Scientist: The target is a bacterial YdhG-like domain-containing protein: MDRTRRPAPASVDAYIAGFEPEVRAVLRKIRATVRKAAPGATEKISWGMPAYTQDGVLTFFAVFKDHVSIFPGPEGIERFKKELAPYGTSKGTVKFPLGTPVPYGLIARIVKFRVKENKARAAAKRAKTTR

The starting design is a 77-residue minibinder: MSPRSDDEHESAIESFFLAVLFYLITGKLDREAFRKFLRKVREKGFTLADIREVVESRGIPFGKFLRMARKFMRLLQ

Computed backbone of the complex, before any changes:
């Protein structure tokens, strides 16, 4: 093990602790929002980022230089396209600038949509195949 | 000039992570995001050491990055 290898944060708590106090406050609110919207989800660190799974991948969130990115997935981006219009988006990601209010209510609705989407996909897959 | 240099490394690696996250959710390559990463690396002359530093600063083993990048190169073909 050498000095260039850096361990992943062991937990979402550890991930959040690595940021400035103002950013930590935003991240705690995002985390609380995701956990409330998806109370059955497993929380872990994946690719150095907070990750949530329930019947498959739900979402990630991560800080990059001046924004936090949330990962609604491609269907989430399309379903909430009008509400996401004020923000920068890609095929499966939305950026929320850290210097402006984060829309926690919208994040909650996106996560709830992802929970329903994953449940429907898992149910359809089970009906087509056996374990 | 370090903020500008740090911004460019962060912007490039963000494009790669967008492709990773899309792949983890869908099983498919976001070709646009990955091509953007490759273009930024080429245009700015980032070395593997530059990329390693950014990747490892986020707690990601460089070998894990390389394995995913190689997978994306194959899917891009």
């Amino acid at each position: 093990m050498d000095r260039t290898r850096r361990p992943a944060p062991a937990s979402v708590d550890a991930y959040i602790a690595g940021f400035e106090p103002e950013v930590r406050a935003v991240l705690r609110k995002i985390r609380a929002t995701v956990r409330k919207a998806a109370p059955g989800a497993t929380e872990k660190i994946s690719w150095g980022m907070p990750a949530y799974t329930q019947d498959g991948v739900l979402t990630f969130f991560a800080v990059f230089k001046d924004h936090v990115s949330i990962f609604p997935g491609p269907e989430g981006i399309e379903r909430f396209k009008k509400e996401l219009a004020p923000y920068g988006t890609s095929k499966g990601t939305v950026k929320f600038p850290l210097g402006t209010p984060v829309p926690y209510g919208l994040i909650a609705r996106i996560v709830k949509f992802r929970v329903k989407e994953n449940k429907a996909r898992a149910a359809a897959k089970r009906a087509k195949t056996t374990r | 000039m370090s903020p500008r240099s740090d911004d460019e490394h962060e912007s490039a690696i963000e494009s790669f992570f967008l492709a990773v996250l899309f792949y983890l959710i869908t099983g498919k390559l976001d070709r646009e995001a990955f091509r953007k990463f490759l273009r930024k690396v080429r245009e700015k002359g980032f070395t593997l050491a530059d990329i390693r530093e950014v990747v490892e600063s986020r707690g990601i083993p460089f070998g894990k990055f390389l394995r995913m990048a190689r997978k994306f190169m194959r899917l891009l073909q």

Where do they meet?

Colleague: The binder's helix 1 lies across a largely hydrophobic surface that includes target Trp47, Phe60, Phe64, Phe71 and Pro74. Binder Ile60, in a loop, and Lys64 and Met68, in helix 4, also gather around target Trp47. Among the polar links, binder Asp7 forms a salt bridge with target Lys65, and binder Glu14 hydrogen-bonds to target His67. All structures and binding effects here are predicted by computer, not measured. Each round alters the template, meaning the best design so far.

Scientist: What does L18Y+F65R do, in helices 1 and 4?

Colleague: It makes a far poorer predicted binder, so the template stays. Binder Leu18 normally rests against target Phe71 and Thr93, while binder Phe65 grazes target Trp47. The variant has no reliable placement on the target. Tyrosine may crowd its site, or arginine's charge may disturb hydrophobic packing, but this round cannot separate them.

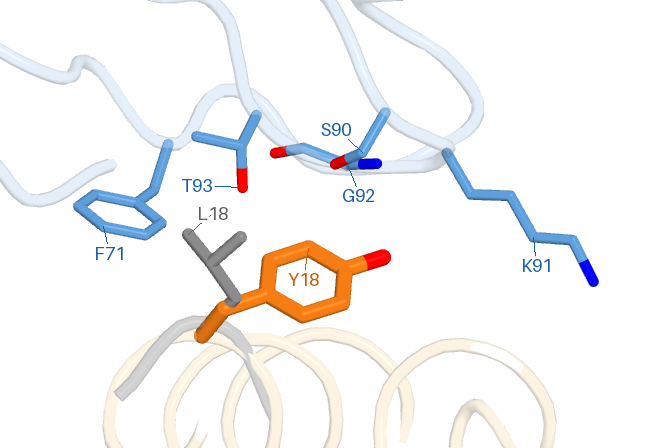
L18Y is shown near target Phe71 and Thr93, with the old side chain gray, the new one orange and target residues blue. Each close-up shows one of several predicted models, with close polar atoms joined by dashes; only those that persist from model to model count as bonds in the text.

Scientist: What about T26P in helix 1?

Colleague: It is predicted to diminish binding sharply and is dropped. Binder Thr26 contacts target Pro74, and with proline the bound arrangement becomes uncertain. Proline lacks the backbone hydrogen that helices use for hydrogen bonding, so it may distort this part of the main binding helix.

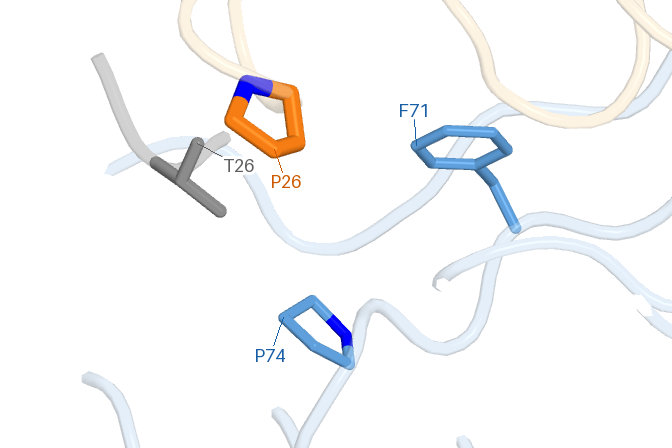
T26P is overlaid on the earlier design's pose beside target Phe71 and Pro74.

Scientist: And L21F, in the same helix?

Colleague: Predicted binding is about the same, so leucine stays. Both side chains meet target Met49, Phe60 and Phe71. An aromatic ring apparently fits among these nonpolar groups, but reaches no new partner.

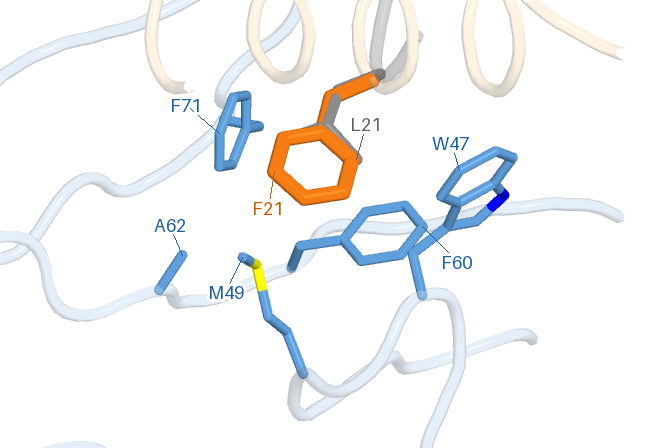
L21F is shown with target Met49, Phe60 and Phe71.

Scientist: How does F22L+F65W fare?

Colleague: The pair gives a poorer predicted binder and is set aside. Binder Phe22 contacts target Pro74 and Lys91, whereas leucine keeps only the proline contact. Binder Trp65 skims target Trp47 just as phenylalanine does, and binder Glu14 gains a salt bridge to target Lys95. Losing the ring's reach along the lysine may be the cost, though neither change is tested alone.

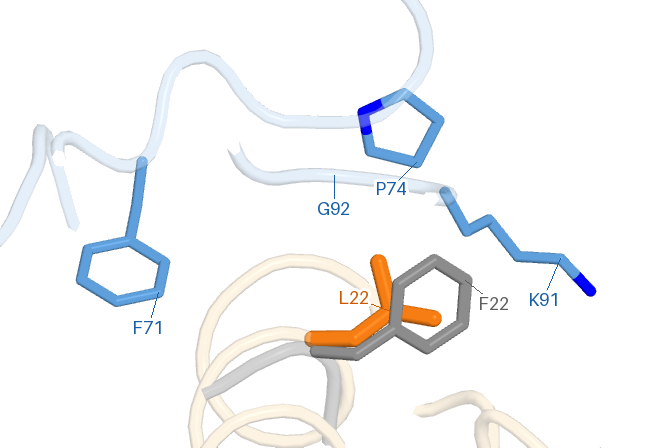
F22L appears beside target Pro74, Lys91 and Gly92.

Scientist: What happens with G59D, in the loop after helix 3?

Colleague: This is a much poorer predicted binder, so glycine remains. The backbone of binder Gly59 hydrogen-bonds to that of target Ala8. Aspartate still touches that alanine, but the bond disappears and the binder shifts. Glycine probably permits a backbone shape or close approach that aspartate hinders.

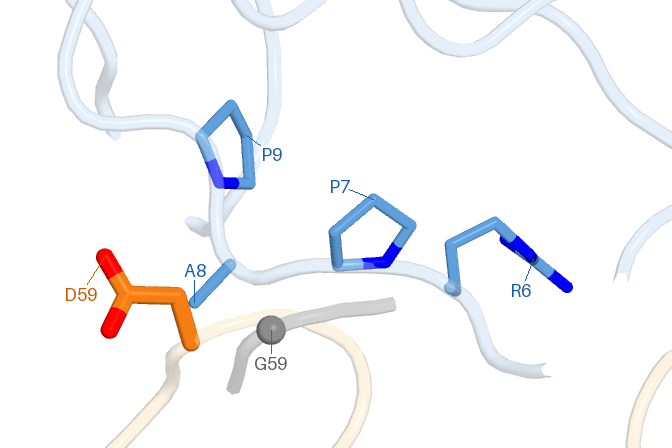
G59D is shown next to target Arg6, Pro7, Ala8 and Pro9.

Scientist: And R52L, within helix 3?

Colleague: It is predicted to diminish binding greatly and is not kept. Binder Arg52 only brushes target Thr4, yet the leucine variant yields no dependable complex. So faint a contact does not explain the loss.

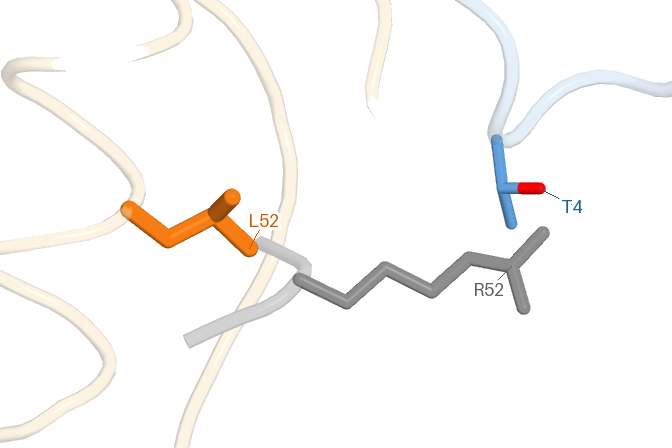
R52L is superimposed on the earlier design's pose near target Thr4.

Scientist: What comes of D6F+L21A, both in helix 1?

Colleague: Together they are predicted to boost binding, and both enter the template. Neither aspartate nor phenylalanine at binder position 6 holds a consistent target contact here. Binder Ala21 keeps target Phe60 and Phe71 but gives up Met49, while binder Phe22 gains target Gly92. A smaller side chain may let the helix settle more comfortably, but the credit belongs to the pair.

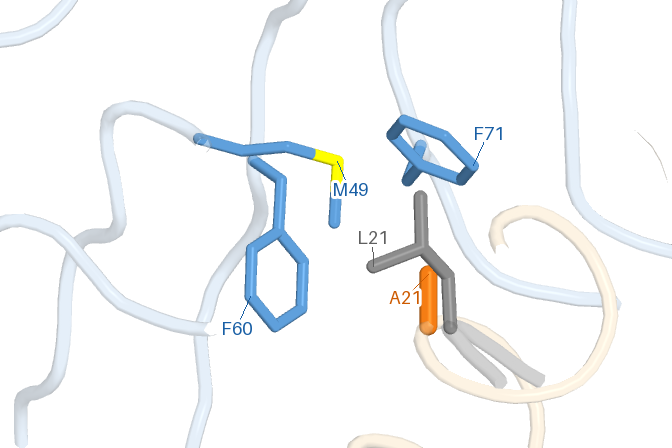
L21A is shown among target Met49, Phe60 and Phe71.

Scientist: What does F17L do on that helix?

Colleague: It gives a better predicted binder and becomes the template. Binder Phe17 contacts target Phe64, and leucine keeps that contact while adding target Trp47. Its branched side chain may fit between the two aromatic groups more easily than a rigid ring.

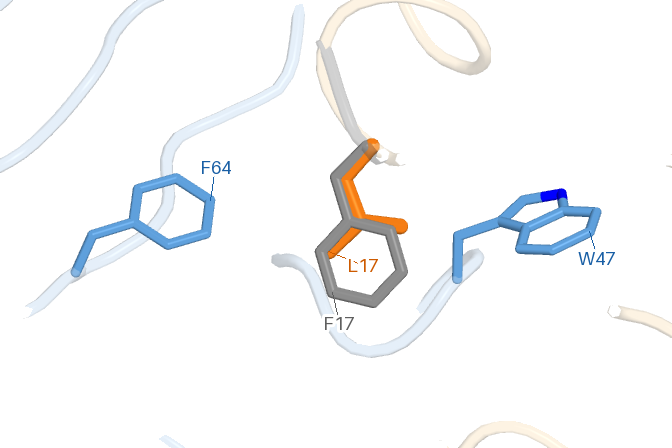
F17L appears with target Trp47 and Phe64.

Scientist: How about R58Y in helix 3?

Colleague: Predicted binding hardly moves, and arginine stays. Tyrosine preserves the contact with target Phe64 but loses arginine's hydrogen bond to the backbone of target Val63. Meanwhile, binder Glu10 and Glu14 gain salt bridges to target Lys95, and binder Phe16 meets target Trp47. These gains may offset the loss.

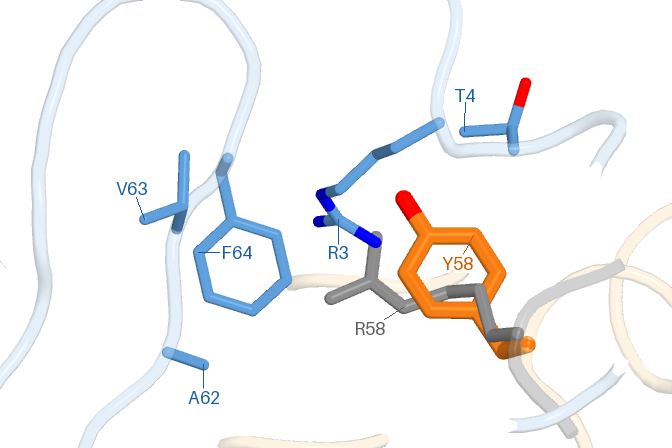
R58Y is shown near target Ala62, Val63 and Phe64.

Scientist: And K64W in helix 4?

Colleague: It is a comparable predicted binder, leaving the template as it is. Either side chain lies against target Trp47, and binder Asp7 adds packing against target Lys65. Lysine's hydrocarbon stretch may already supply the surface that is useful here.

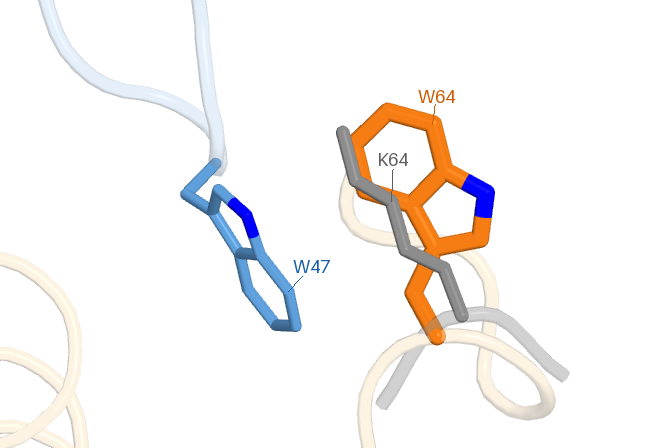
K64W is drawn beside target Trp47.

Scientist: What about M68R, a turn further along?

Colleague: Expected binding is essentially unchanged, so methionine remains. Arginine maintains its contact with target Trp47, plausibly because a long, positively charged side chain can also lie against an aromatic ring. Binder Asp7 and Ile25 add packing with target Lys65 and Gly73, respectively, without evident benefit.

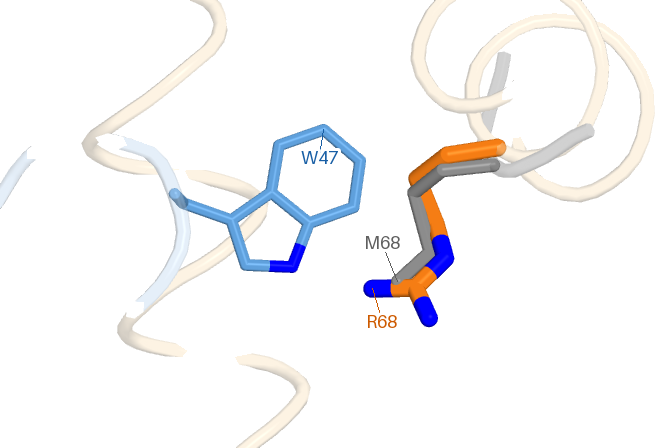
M68R is shown alongside target Trp47.

Scientist: Back in helix 1, how does L18A+V20F do?

Colleague: The result is a similar predicted binder, and neither change is kept. Shortening binder Leu18 retains target Phe71 but loses Thr93. Enlarging binder Val20 extends its reach from target Trp47 to Met49 and Phe60 as well. Binder Asp7, Glu10 and Glu14 gain packing, while binder Leu17, Phe22 and Ile25 lose some. Added bulk in one place may compensate for its removal in another.

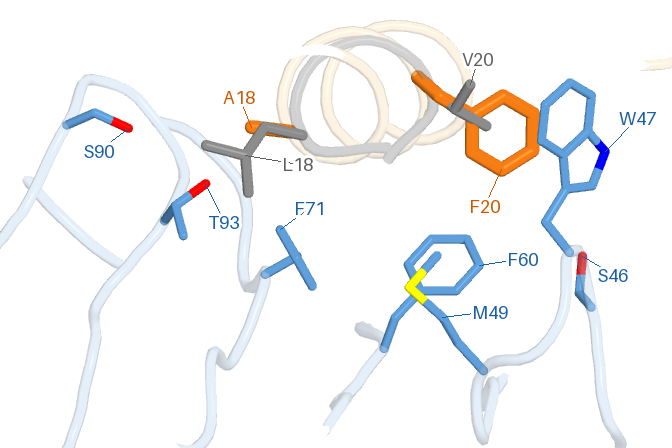
V20F and L18A are shown with target Trp47, Met49, Phe60, Phe71 and Thr93.

Scientist: And L24A, further along that helix?

Colleague: Modelled binding holds steady, and the template keeps leucine. Alanine retains the contact with target Phe60 and also meets Val57, while binder Ile25 gains target Gly73. A small nonpolar side chain seems sufficient here.

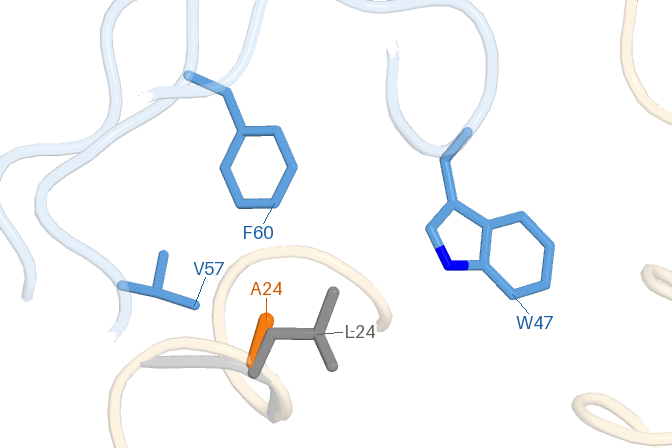
L24A appears near target Trp47, Val57 and Phe60.

Scientist: What does S57A do in helix 3?

Colleague: It makes little difference to predicted binding and is not adopted. Serine and alanine both just graze target Arg6, suggesting that the hydroxyl contributes little.

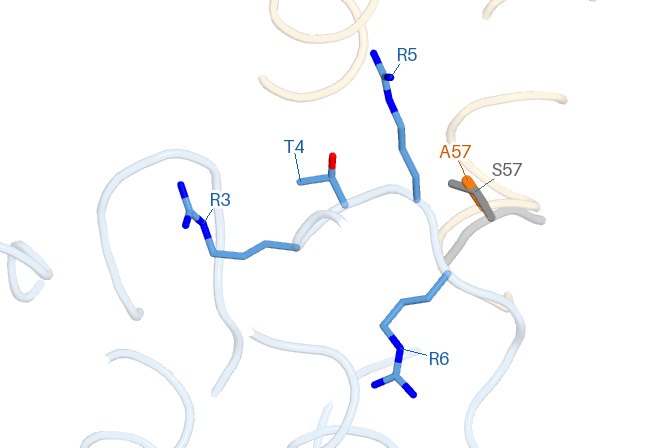
S57A is shown beside target Arg3, Thr4, Arg5 and Arg6.

Scientist: What if helix 1 takes F6Y?

Colleague: The variant is about as good a predicted binder, so phenylalanine stays. In the current template, binder Phe6 rests against target Thr4, and tyrosine does likewise. The shared ring probably provides that contact, with little use for the hydroxyl.

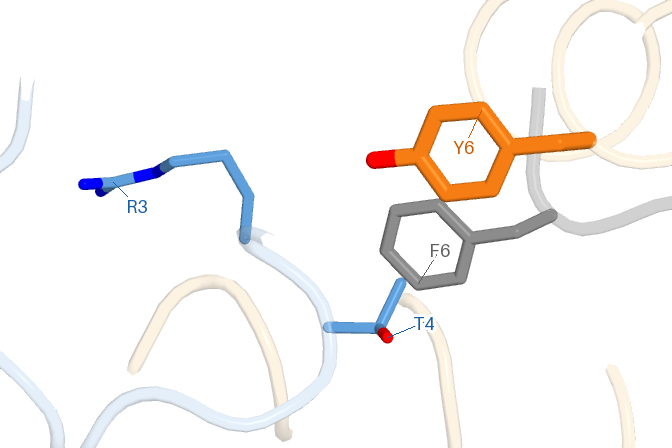
F6Y is drawn with target Arg3 and Thr4.

Scientist: How does F65M fare in helix 4?

Colleague: Predicted binding stays level, and the template is unchanged. Methionine, like phenylalanine, makes only glancing contact with target Trp47. This peripheral position appears to accept either hydrophobic side chain.

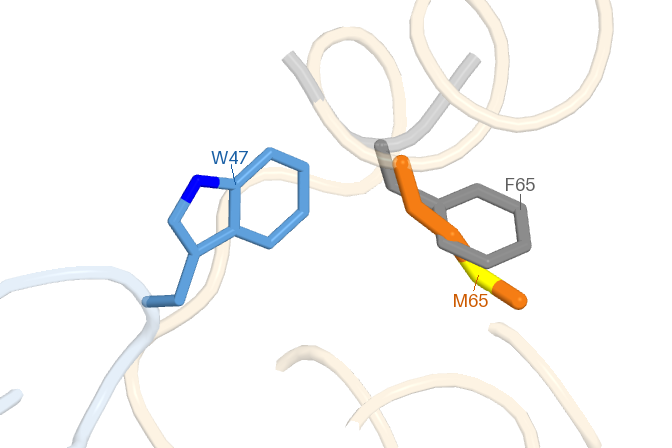
F65M is shown near target Trp47.

Scientist: And H9A in helix 1?

Colleague: It is predicted to boost binding and joins the template. Neither histidine nor alanine has a lasting target contact. Binder Asp7 gains packing with target Lys65, and binder Ile25 with target Gly73, but those gains also accompany the neutral M68R, so the contacts alone do not explain it. Alanine's strong preference for helices may help stabilize the binding helix.

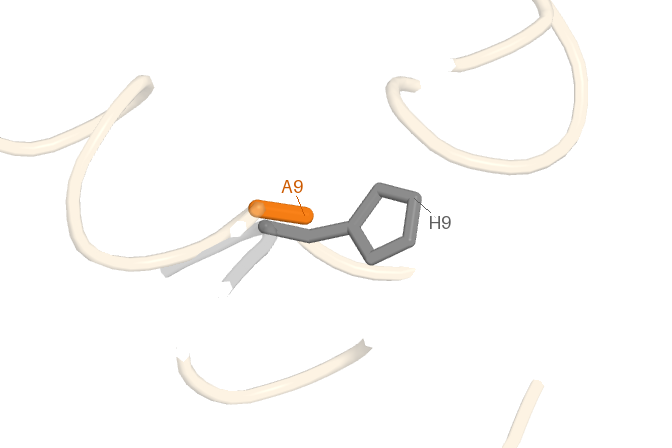
H9A is shown with no target residue near enough to draw.

Scientist: What about E10R+I60N, in helix 1 and the loop after helix 3?

Colleague: That round gives a far poorer predicted binder and is discarded. Binder Glu10 has no regular target partner, and arginine there merely brushes target Arg3. Binder Asn60 still meets target Trp47, as isoleucine does, and binder Phe16 joins it. However, binder Arg58 loses its hydrogen bond to target Val63, and the packing just gained by binder Asp7 and Ile25 disappears. A polar amide may suit the tryptophan less well, or the arginines may repel each other. Either change could be responsible.

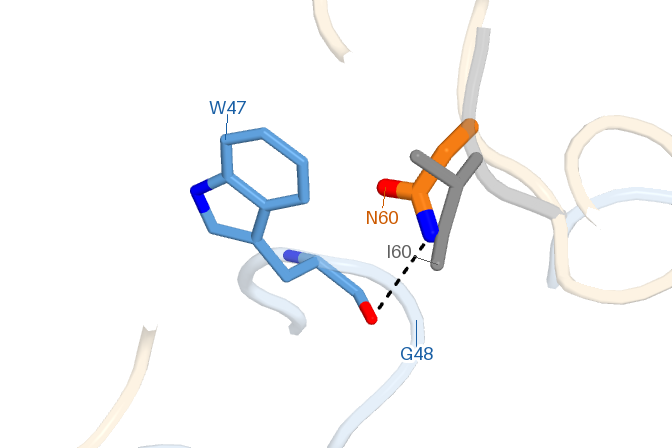
I60N appears beside target Trp47 and Gly48.

Scientist: Which design comes out best overall?

Colleague: The one carrying D6F+H9A+F17L+L21A, a far better predicted binder than the start, with a confidently modelled interface: MSPRSFDEAESAIESFLLAVAFYLITGKLDREAFRKFLRKVREKGFTLADIREVVESRGIPFGKFLRMARKFMRLLQ

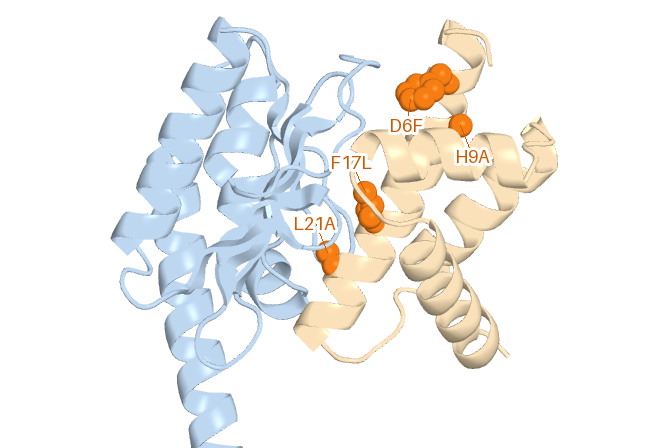
The final complex shows the target in pale blue, the binder in pale orange and the side chains that differ from the start as orange spheres.

Scientist: So what does this target want from a binder?

Colleague: The predictions favor a helix with a well-fitted hydrophobic face. Binder Leu17 bridges target Trp47 and Phe64, while binder Leu18, Ala21, Leu24 and Ile25 cover the patch around target Phe60 and Phe71. The ring of binder Phe22 spans target Pro74, Lys91 and Gly92. Extra bulk is not automatically useful: phenylalanine adds nothing at binder position 21, and alanine suffices at 24.

Around target Trp47, the favored design has nonpolar Val20 and Ile60, plus long side chains at binder positions 64 and 68, where the chemistry can vary. It keeps polar links from binder Asp7, Glu14 and Arg58 to target Lys65, His67 and the Val63 backbone, respectively, although tyrosine can replace that arginine. Away from the contact face, alanine is favored over histidine at binder position 9.

The predictions argue against proline at binder position 26, leucine at 52 and aspartate at 59. Glycine remains the safer choice at 59, though its starting hydrogen bond is not among the final contacts. They also disfavor L18Y+F65R, F22L+F65W and E10R+I60N, each as a pair. Overall, they favor preserving the shape of the helix and loop while matching nonpolar side chains to the target's aromatic surface.